# A nanobody against a Brix domain-containing protein

The target was a Brix domain-containing protein from Candidatus Verstraetearchaeota.

Target sequence: MYVLLTTSLRPNPRIRNFCKDLVSTSLIFYYHTRGKMNILSLFSYASSIKANRVWIVYSRHGNPGMINFFNLDRNEKIGAIFIKGVTLKRELSNVYSKSTKNNSIKLFLEDEKLKGLYELIKLAISSEEIFSSENITRIEISKNKEGLAEIKFIDDKTNLLCGPKVIVKGYIKEDKVEFFN

Starting nanobody, numbered sequentially along the chain: QVQLVESGGGLVQAGGSLRLSCAASGRTFSSYDVGWFRQAPGKEREIVGAIDSGGGNTYYADSVRGRVTISRDYAQNTVYLQMNSLKPEDTAVYYCAADPGEDQDEYQYILMYLYWGQGTQVTVSS

Computed backbone of the complex, before any changes:
């Protein structure tokens, strides 16, 4: 099952580049240009390509500011993350510059205080983990020096970053709203 | 967490008016998109209208346009749905919904809403 990744209406280049970096982390992500599609058309398209999740990236002041997560199997919103900032692949050192062909994702939680965010991301992906010792993208969720959450995408084979770094200042899901220090 | 409570429902004669209220508890409502939805027996839940978090933009479904007005009272942390010229086909359970969204162009869609109230019955007799 795939995650359809797209933008709000009228994205700027930095938003599109962020989405391309996310897609480059794993084959489970499928990017589609939003164009003029309204939400109903978008969800219909996502279903036609066998996606069971939709991620919509929104801008704030020209940068990625929020991602909404949707569950197509239940036709409902899962939640959202609020983004303080991103570092694109081209802005990182020691990065796997090409798109990975990884088809499996493993989530890692490095700070128990981020358990709520970890659970949100787990729901947002919903891929049945296919056991594999190869072709794995690790998603690592940890605190940064400022006390905010940091999400990193790492190619397990090379141990290089393979996607953007995302600094998360808060999240929402059905029963919880939290903003970090 | 946000808890939404609708009130103001009831029985009204065709051609009459009703004002529904949606109050939030536990959290300030002012930064949320708010939508009013309704569900008649045997039908899917549908939008009536919505107001964005900034309060400057509203959306109304064609079936109610010109007959309803959504307004927001920031001091009372409440959103109102004023309904006029009510018709028997307006009979439904009315739900308030809210979402802590960015200024999205998409607050009119049911899928965008995370929080929901319990609903209030509106019955319009002929």
């Amino acid at each position: 099952m795939y995650v359809l990744l797209t933008t709000s209406l009228r994205p700027n280049p930095r938003i599109r580049n962020f989405c391309k970096d996310l897609v480059s982390t794993s084959l489970i992500f499928y990017y589609h240009t939003r164009g003029k599609m309204n939400i109903l058309s978008l969800f219909s398209y996502a279903s036609s390509i066998k996606a069971n999740r939709v991620w919509i990236v929104y801008s704030r002041h020209g940068n990625p500011g929020m991602i909404n997560f949707f569950n197509l199997d239940r036709n409902e919103k899962i939640g959202a993350i609020f983004i303080k900032g991103v570092t694109l692949k081209r802005e990182l050192s020691n990065v796997y510059s090409k798109s990975t062909k990884n088809n499996s994702i493993k989530l890692f939680l490095e700070d128990e205080k981020l358990k709520g965010l970890y659970e949100l991301i787990k729901l947002a992906i919903s891929s049945e983990e296919i056991f594999s010792s190869e072709n794995i993208t690790r998603i690592e969720i940890s605190k940064n020096k400022e006390g905010l959450a940091e999400i990193k995408f790492i190619d397990d084979k090379t141990n290089l970053l393979c996607g953007p770094k995302v600094i998360v200042k808060g999240y929402i899901k059905e029963d919880k709203v939290e903003f970090f220090n | 967490q946000v808890q939404l409570v609708e009130s103001g429902g009831g029985l009204v004669q065709a051609g009459g008016s009703l004002r529904l209220s949606c109050a939030a508890s536990g959290r300030t409502f002012s930064s949320y998109d708010v939508g009013w939805f309704r569900q008649a027996p045997g039908k899917e839940r549908e939008i009536v209208g919505a107001i964005d978090s900034g309060g400057g933009n509203t959306y109304y479904a064609d079936s109610v346009r010109g007959r309803v007005t959504i307004s927001r009272d920031y001091a009372q942390n409440t959103v109102y749905l004023q309904m006029n010229s009510l018709k028997p086909e307006d009979t439904a359970v009315y739900y308030c919904a809210a979402d802590p969204g960015e200024d999205q162009d998409e607050y009119q869609y049911i899928l965008m809403y995370l929080y929901w109230g319990q609903g209030t019955q509106v019955t319009v007799s002929s």

All structures and effects on binding described here were computed, not measured.

## The middle of CDR3

The first variant changed binder Tyr109 to Phe and Leu111 to Gly, and was predicted to bind far worse than the starting design, which remained the baseline. Tyr109 had rested against target Asn38, Ile39 and Leu40, and Leu111 against target Phe43 and Asn75. The variant could not be placed reliably on the target. Losing the leucine side chain, the tyrosine hydroxyl or both may have been responsible.

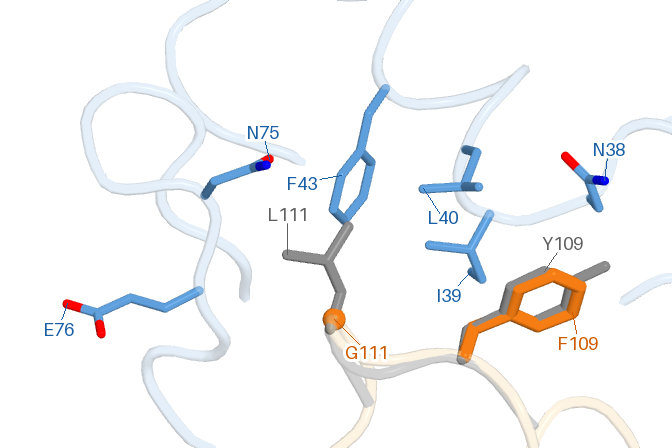
Binder Tyr109 to Phe and Leu111 to Gly, with old side chains in gray, new ones in orange and target residues, including Ile39, Leu40 and Phe43, in blue. Throughout, dashed lines are the polar contacts of just the one model drawn; only those that persist from model to model count as bonds in the text.

Binder Asp103 to Glu ranked far lower than the baseline. Asp103 had made no consistent contact with the target, yet lengthening it by a methylene group left the binding mode uncertain. The contacts did not explain this result.

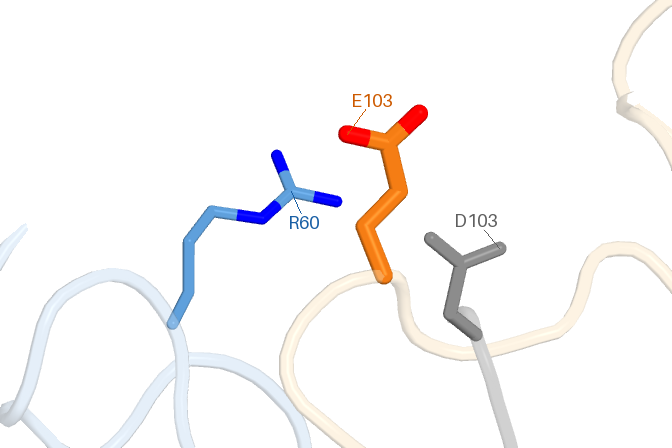
Binder Asp103 to Glu, overlaid on the baseline pose, with target Arg60.

Binder Tyr107 to Leu was predicted to improve binding and became the baseline. Neither side chain contacted the target consistently, so the effect was probably indirect, perhaps through the shape of the loop. Binder Glu102 now met target Phe82, while target Leu9 gained a backbone hydrogen bond with binder Asp105 and a contact with binder Glu106. Binder Met112 lost its contact with target Phe70.

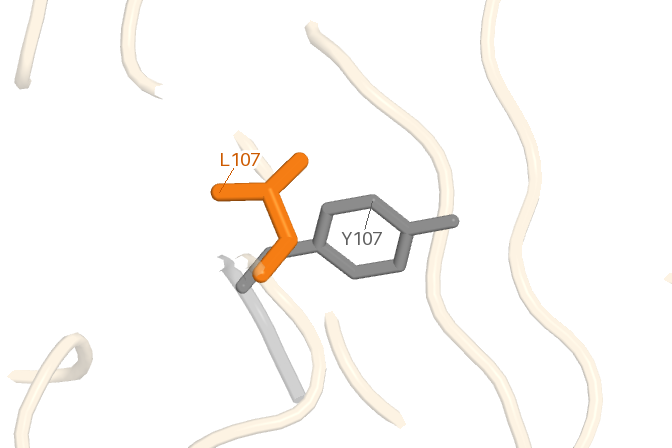
Binder Tyr107 to Leu, with no target residue near enough to be drawn.

Changing binder Asp105 to Asn and Tyr109 to Lys had a strongly negative predicted effect, and no dependable pose emerged. Asp105 had hydrogen-bonded to the backbone of target Leu9. Tyr109 had hydrogen-bonded to target Asn38 and covered target Ile39 and Leu40. Lysine is plausibly a poor substitute for a ring over these nonpolar residues, though its effect was not separated from the lost charge at 105.

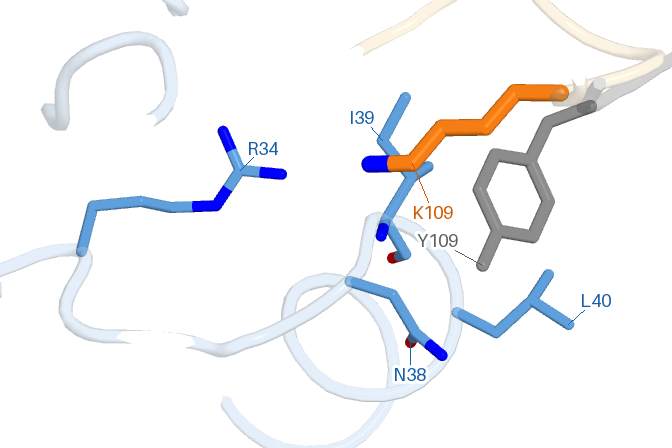
Binder Tyr109 to Lys, overlaid on the baseline pose, with target Arg34, Asn38, Ile39 and Leu40.

## CDR3 along target Lys77, Ile172 and Tyr58

Binder Asp99 to Gly came out far behind in the prediction. The aspartate had formed a salt bridge with target Lys77, and without it the complex was poorly defined. Glycine removes the charge and also loosens the backbone, either of which could have mattered.

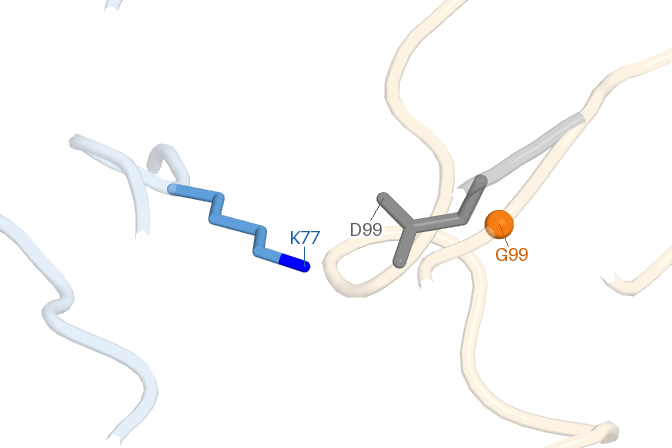
Binder Asp99 to Gly, overlaid on the baseline pose, with target Lys77.

Binder Pro100 to Phe with Asp103 to Glu was predicted to impair binding severely. In the baseline, Pro100 lay against target Ile172 and Val177, and Asp103 now formed a salt bridge with target Arg60. The variant had no reliable placement. Since Asp103 to Glu had already ranked far lower alone, the loss could not be assigned to phenylalanine.

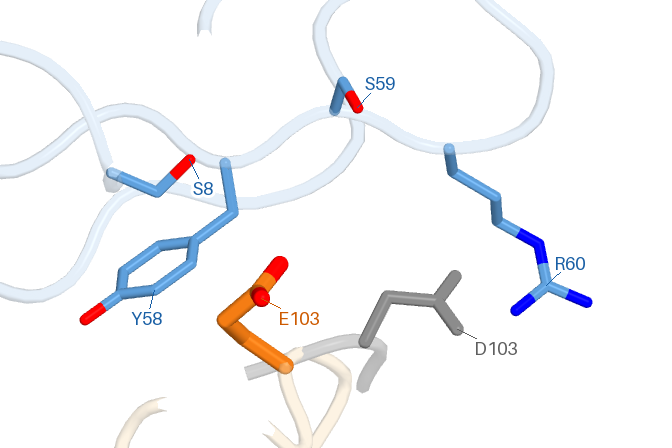
Binder Asp103 to Glu, overlaid on the baseline pose, with target Ser8, Tyr58, Ser59 and Arg60.

Binder Glu102 to Ala with Asp103 to Glu was predicted to bind far better, and both mutations entered the baseline. The old residues had each formed a salt bridge with target Arg60, whereas the new ones both lay against target Tyr58. Binder Glu106 gained a hydrogen bond to that tyrosine, binder Asp99 added packing against target Lys77, and binder Pro100 exchanged target Val177 for Phe82. Binder Gln104 lost its contacts with target Met66 and Asn68.

Settling around target Tyr58 may have suited the loop better than pairing with Arg60. Ala102 was never tested alone and Glu103 had fared poorly in other backgrounds, so the credit went to the pair.

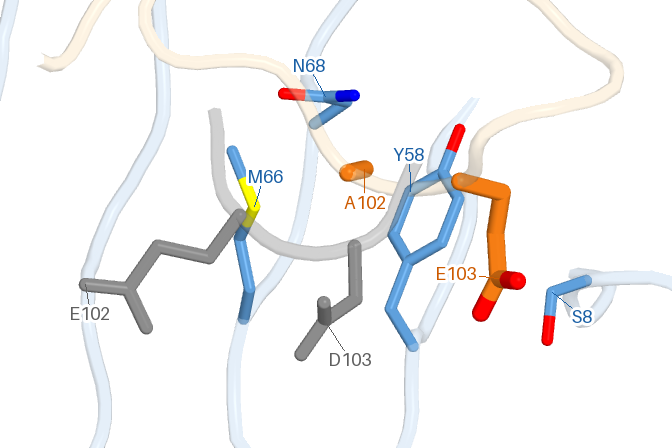
Binder Glu102 to Ala and Asp103 to Glu, with the old binder overlaid on the new pose, beside target Ser8, Tyr58, Met66 and Asn68.

A variant combining binder Pro100 to Phe and Leu114 to Asp ranked far lower, with no clear binding mode. Pro100 had contacted target Phe82 and Ile172, and Leu114 had sat among target Lys77, Gly79, Ile172 and Lys173. Lysines might seem to invite an acid, but their long hydrocarbon stems, together with isoleucine, probably offered a surface better suited to leucine. The bulky ring at 100 may also have contributed.

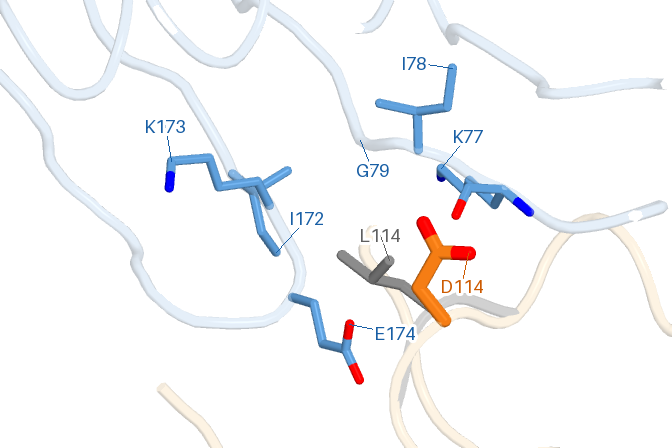
Binder Leu114 to Asp, overlaid on the baseline pose, with target residues including Lys77, Ile172 and Lys173.

## The patches at target Phe43 and Phe82

For binder Asp99 to Arg with Leu111 to Phe, the predicted effect was strongly negative and the pose uncertain. Arginine put a positive charge where Asp99 had paired with target Lys77, which would be expected to repel. Phenylalanine may also have crowded the space that Leu111 occupied beside target Phe43 and Asn75.

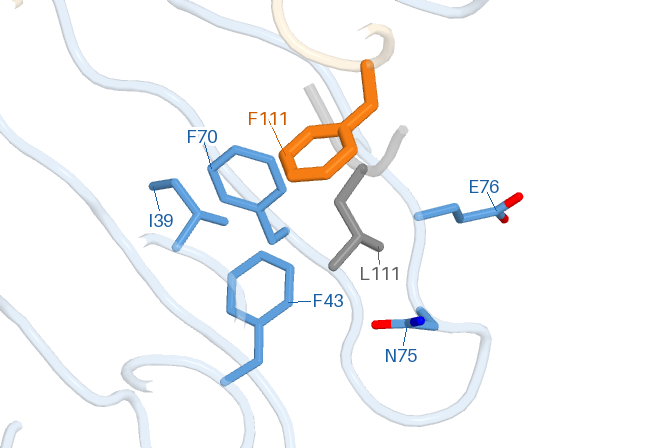
Binder Leu111 to Phe, with target Ile39, Phe43, Phe70, Asn75 and Glu76.

Binder Pro100 to Met with Leu111 to Ile came out ahead in the prediction and was carried forward as the baseline. Met100 kept the contacts with target Phe82 and Ile172 and also reached Phe179. Ile111 retained target Phe43 and Asn75 while adding Phe70 and Glu76. Elsewhere, binder Tyr115 settled against target Lys173, and binder Ala102 lost contact with target Tyr58. Both new side chains appeared to fill their largely nonpolar patches more fully, but neither was tested alone.

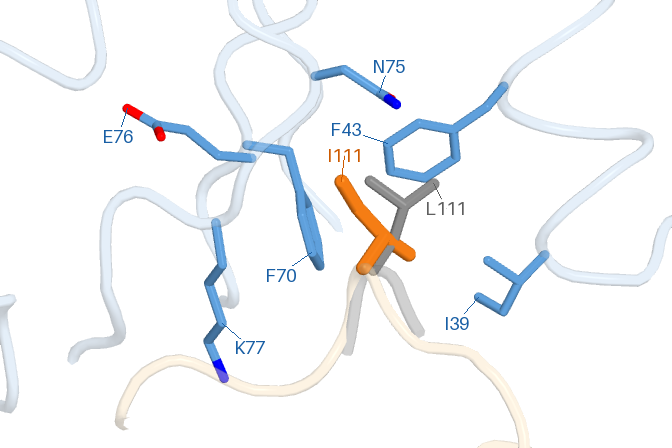
Binder Leu111 to Ile, with target residues including Phe43, Phe70, Asn75 and Glu76.

## The base of CDR3 and target Lys173

With binder Asp99 to Phe and Leu114 to Ile, the nanobody was predicted to bind far worse. Phe99 only grazed target Lys77, and the salt bridge was gone. Ile114 stayed against that lysine but exchanged target Ile172 and Lys173 for Glu174. Next to it, binder Tyr115 lost its hydrogen bond to the backbone of target Lys173 and its packing against Lys173 and Glu174. A new hydrogen bond from binder Glu103 to target Ser8 apparently did not compensate.

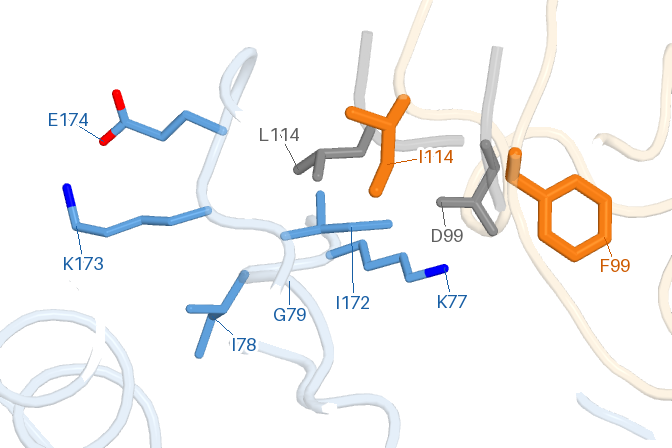
Binder Asp99 to Phe and Leu114 to Ile, with target residues including Lys77, Ile172, Lys173 and Glu174.

Binder Tyr115 to Lys was predicted to impair binding greatly. The tyrosine had hydrogen-bonded to the backbone of target Lys173 and lain against target Lys173, Glu174 and Val177. With lysine, no well-defined complex emerged, suggesting that a possible charge pair with Glu174 could not replace the ring and its hydroxyl.

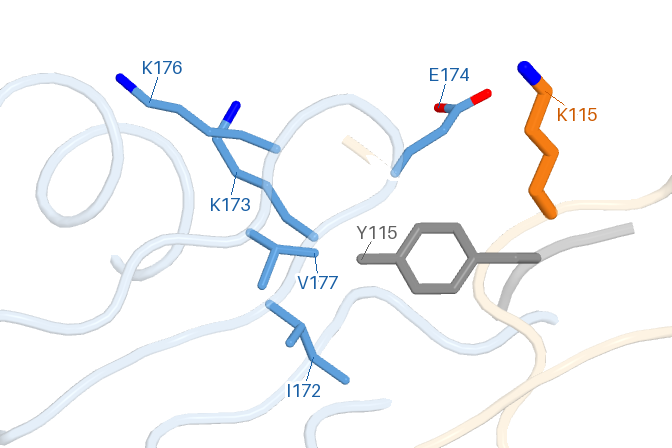
Binder Tyr115 to Lys, overlaid on the baseline pose, with target residues including Lys173, Glu174 and Val177.

## Around target Ile39, Tyr58 and Leu9

The mutation of binder Glu106 to Val ranked far lower. Valine still touched target Ile39 but lost both the packing and the hydrogen bond with target Tyr58, probably because it is short and nonpolar. Binder Met100 also lost its packing against target Phe179, as did binder Tyr115 against target Lys173. New contacts from binder Ala102 to target Tyr58 and Met66, and a salt bridge from binder Glu103 to target Arg34, did not appear to offset these losses.

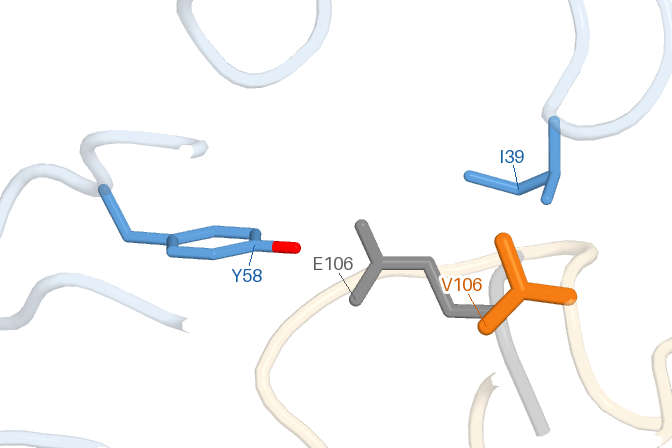
Binder Glu106 to Val, with target Ile39 and Tyr58.

Binder Tyr32 to Asn, in CDR1, together with Asp105 to Arg came out far behind in the prediction. Tyr32 had only brushed target Val177, and Asp105 target Leu9, and neither replacement held a consistent contact. Binder Glu106 gained a salt bridge with target Arg34, while binder Tyr115 lost its packing against target Lys173. These modest shifts did not account for so large a drop.

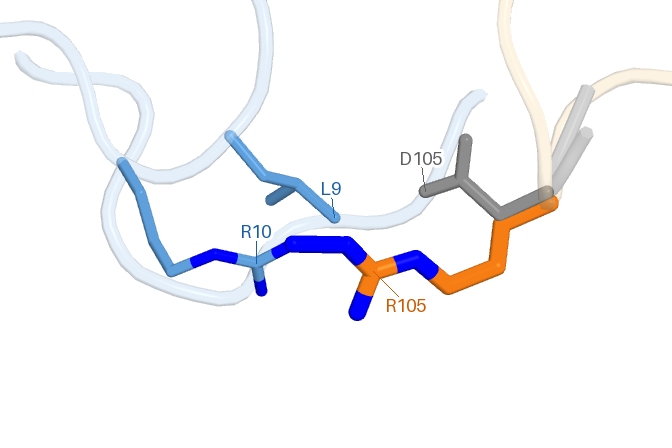
Binder Asp105 to Arg, with target Leu9 and Arg10.

Binder Gly101 to Ala with Tyr109 to His had a large negative predicted effect and left the pose unresolved. Gly101 had lightly touched target Met66, and Tyr109 had covered target Ile39 and Leu40. The smaller, more polar histidine may have covered them less well, or the loop may have needed the backbone freedom of glycine.

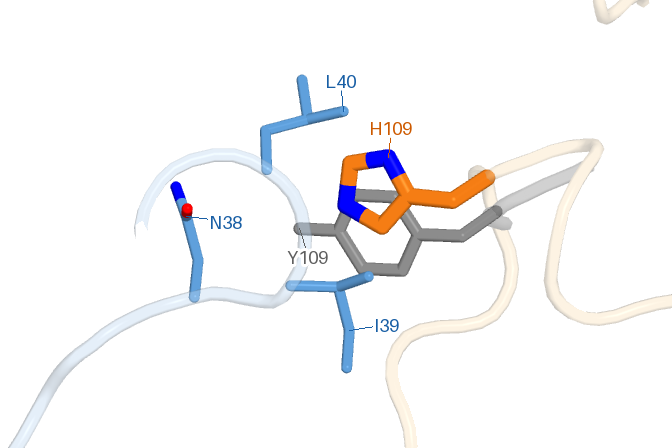
Binder Tyr109 to His, with target Asn38, Ile39 and Leu40.

## The C-terminal half of CDR3

On its own, binder Leu114 to Asp was predicted to bind far worse, with no trustworthy placement. Leucine had nestled against target Lys77, Ile172 and Lys173. This variant isolated the mutation and supported the inference that nonpolar packing mattered more here than an opposite charge.

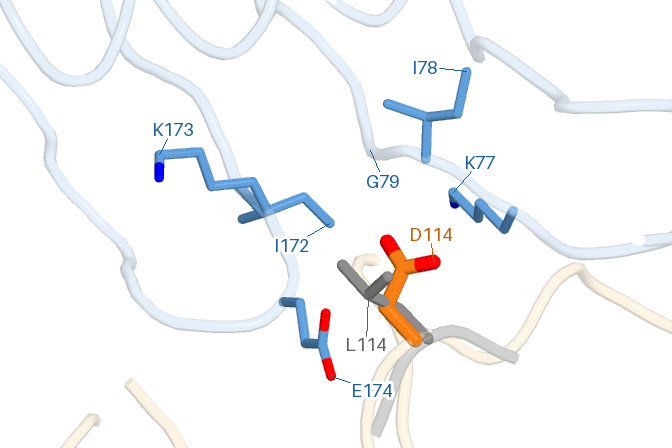
Binder Leu114 to Asp, overlaid on the baseline pose, with target residues including Lys77, Ile172 and Lys173.

Pairing binder Glu106 to Leu with Leu114 to Asp ranked far lower than the baseline and gave an ill-defined complex. Leucine at 106 could not supply the hydrogen bond to target Tyr58. However, Asp114 alone had produced a large drop, so the contribution of Leu106 remained unknown.

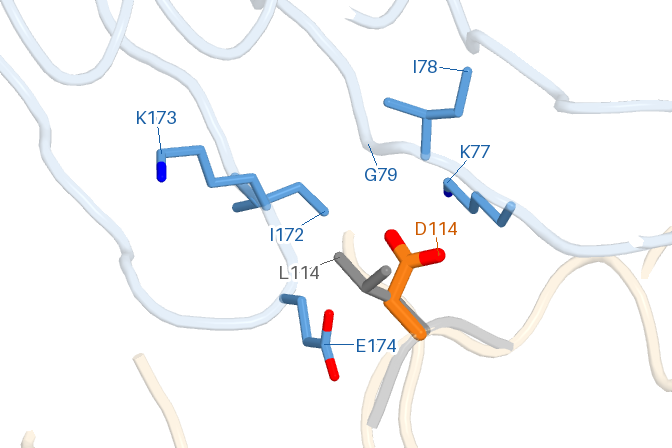
Binder Leu114 to Asp, overlaid on the baseline pose, beside target Lys77 to Gly79 and Ile172 to Glu174.

Binder Tyr109 to Trp with Ile111 to Tyr was predicted to impair binding sharply. Tyr109 had rested on target Ile39 and Leu40, and Ile111 had fitted among target Phe43, Phe70, Asn75 and Glu76. The larger rings may have overfilled these adjoining patches, though the pose was too uncertain to show it.

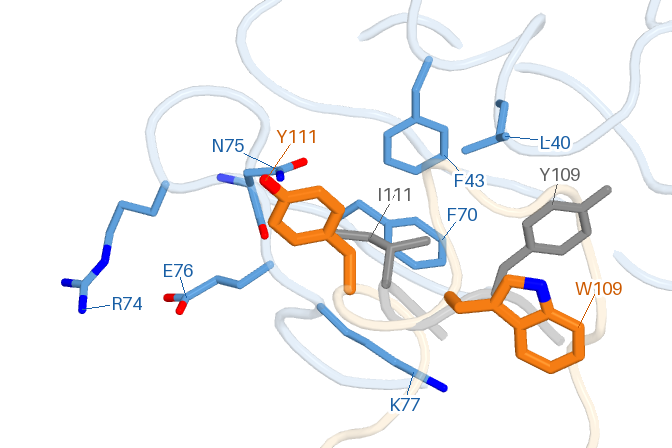
Binder Tyr109 to Trp and Ile111 to Tyr, overlaid on the baseline pose, with target residues including Leu40, Phe43, Phe70 and Asn75.

## The whole interface

The best design carried Pro100 to Met, Glu102 to Ala, Asp103 to Glu, Tyr107 to Leu and Leu111 to Ile. It was predicted to bind far better than the starting nanobody, and its interface was modelled with confidence.

Final sequence: QVQLVESGGGLVQAGGSLRLSCAASGRTFSSYDVGWFRQAPGKEREIVGAIDSGGGNTYYADSVRGRVTISRDYAQNTVYLQMNSLKPEDTAVYYCAADMGAEQDELQYIIMYLYWGQGTQVTVSS

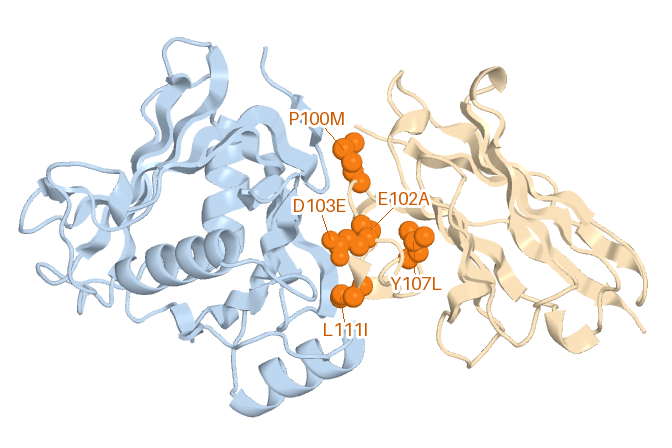
The final complex, with the target in pale blue, the binder in pale orange and the side chains that differ from the start as orange spheres.

The predictions favored an interface carried almost entirely by CDR3, with well-fitted nonpolar side chains. Binder Met100 lay against target Phe82, Ile172 and Phe179, binder Ile111 against target Phe43 and Phe70, and binder Leu114 among target Lys77, Ile172 and Lys173. Binder Met112, never varied, contacted target Ile39 and Phe70. Tyrosine was favored at binder 115, beside target Lys173, and was retained at binder 109 over target Ile39 and Leu40, although 109 was only ever changed alongside another position.

Among polar contacts, the predictions favored aspartate at binder 99 to pair with target Lys77, and glutamate at binder 106 to hydrogen-bond with target Tyr58. They also favored binder Ala102 and Glu103 as a pair, and Leu107 despite its lack of a consistent contact. They argued against removing the acid at 99 or 106, placing aspartate at 114 or lysine at 115, and, less certainly, shrinking 111 to glycine or putting aromatic rings at 100 or 111.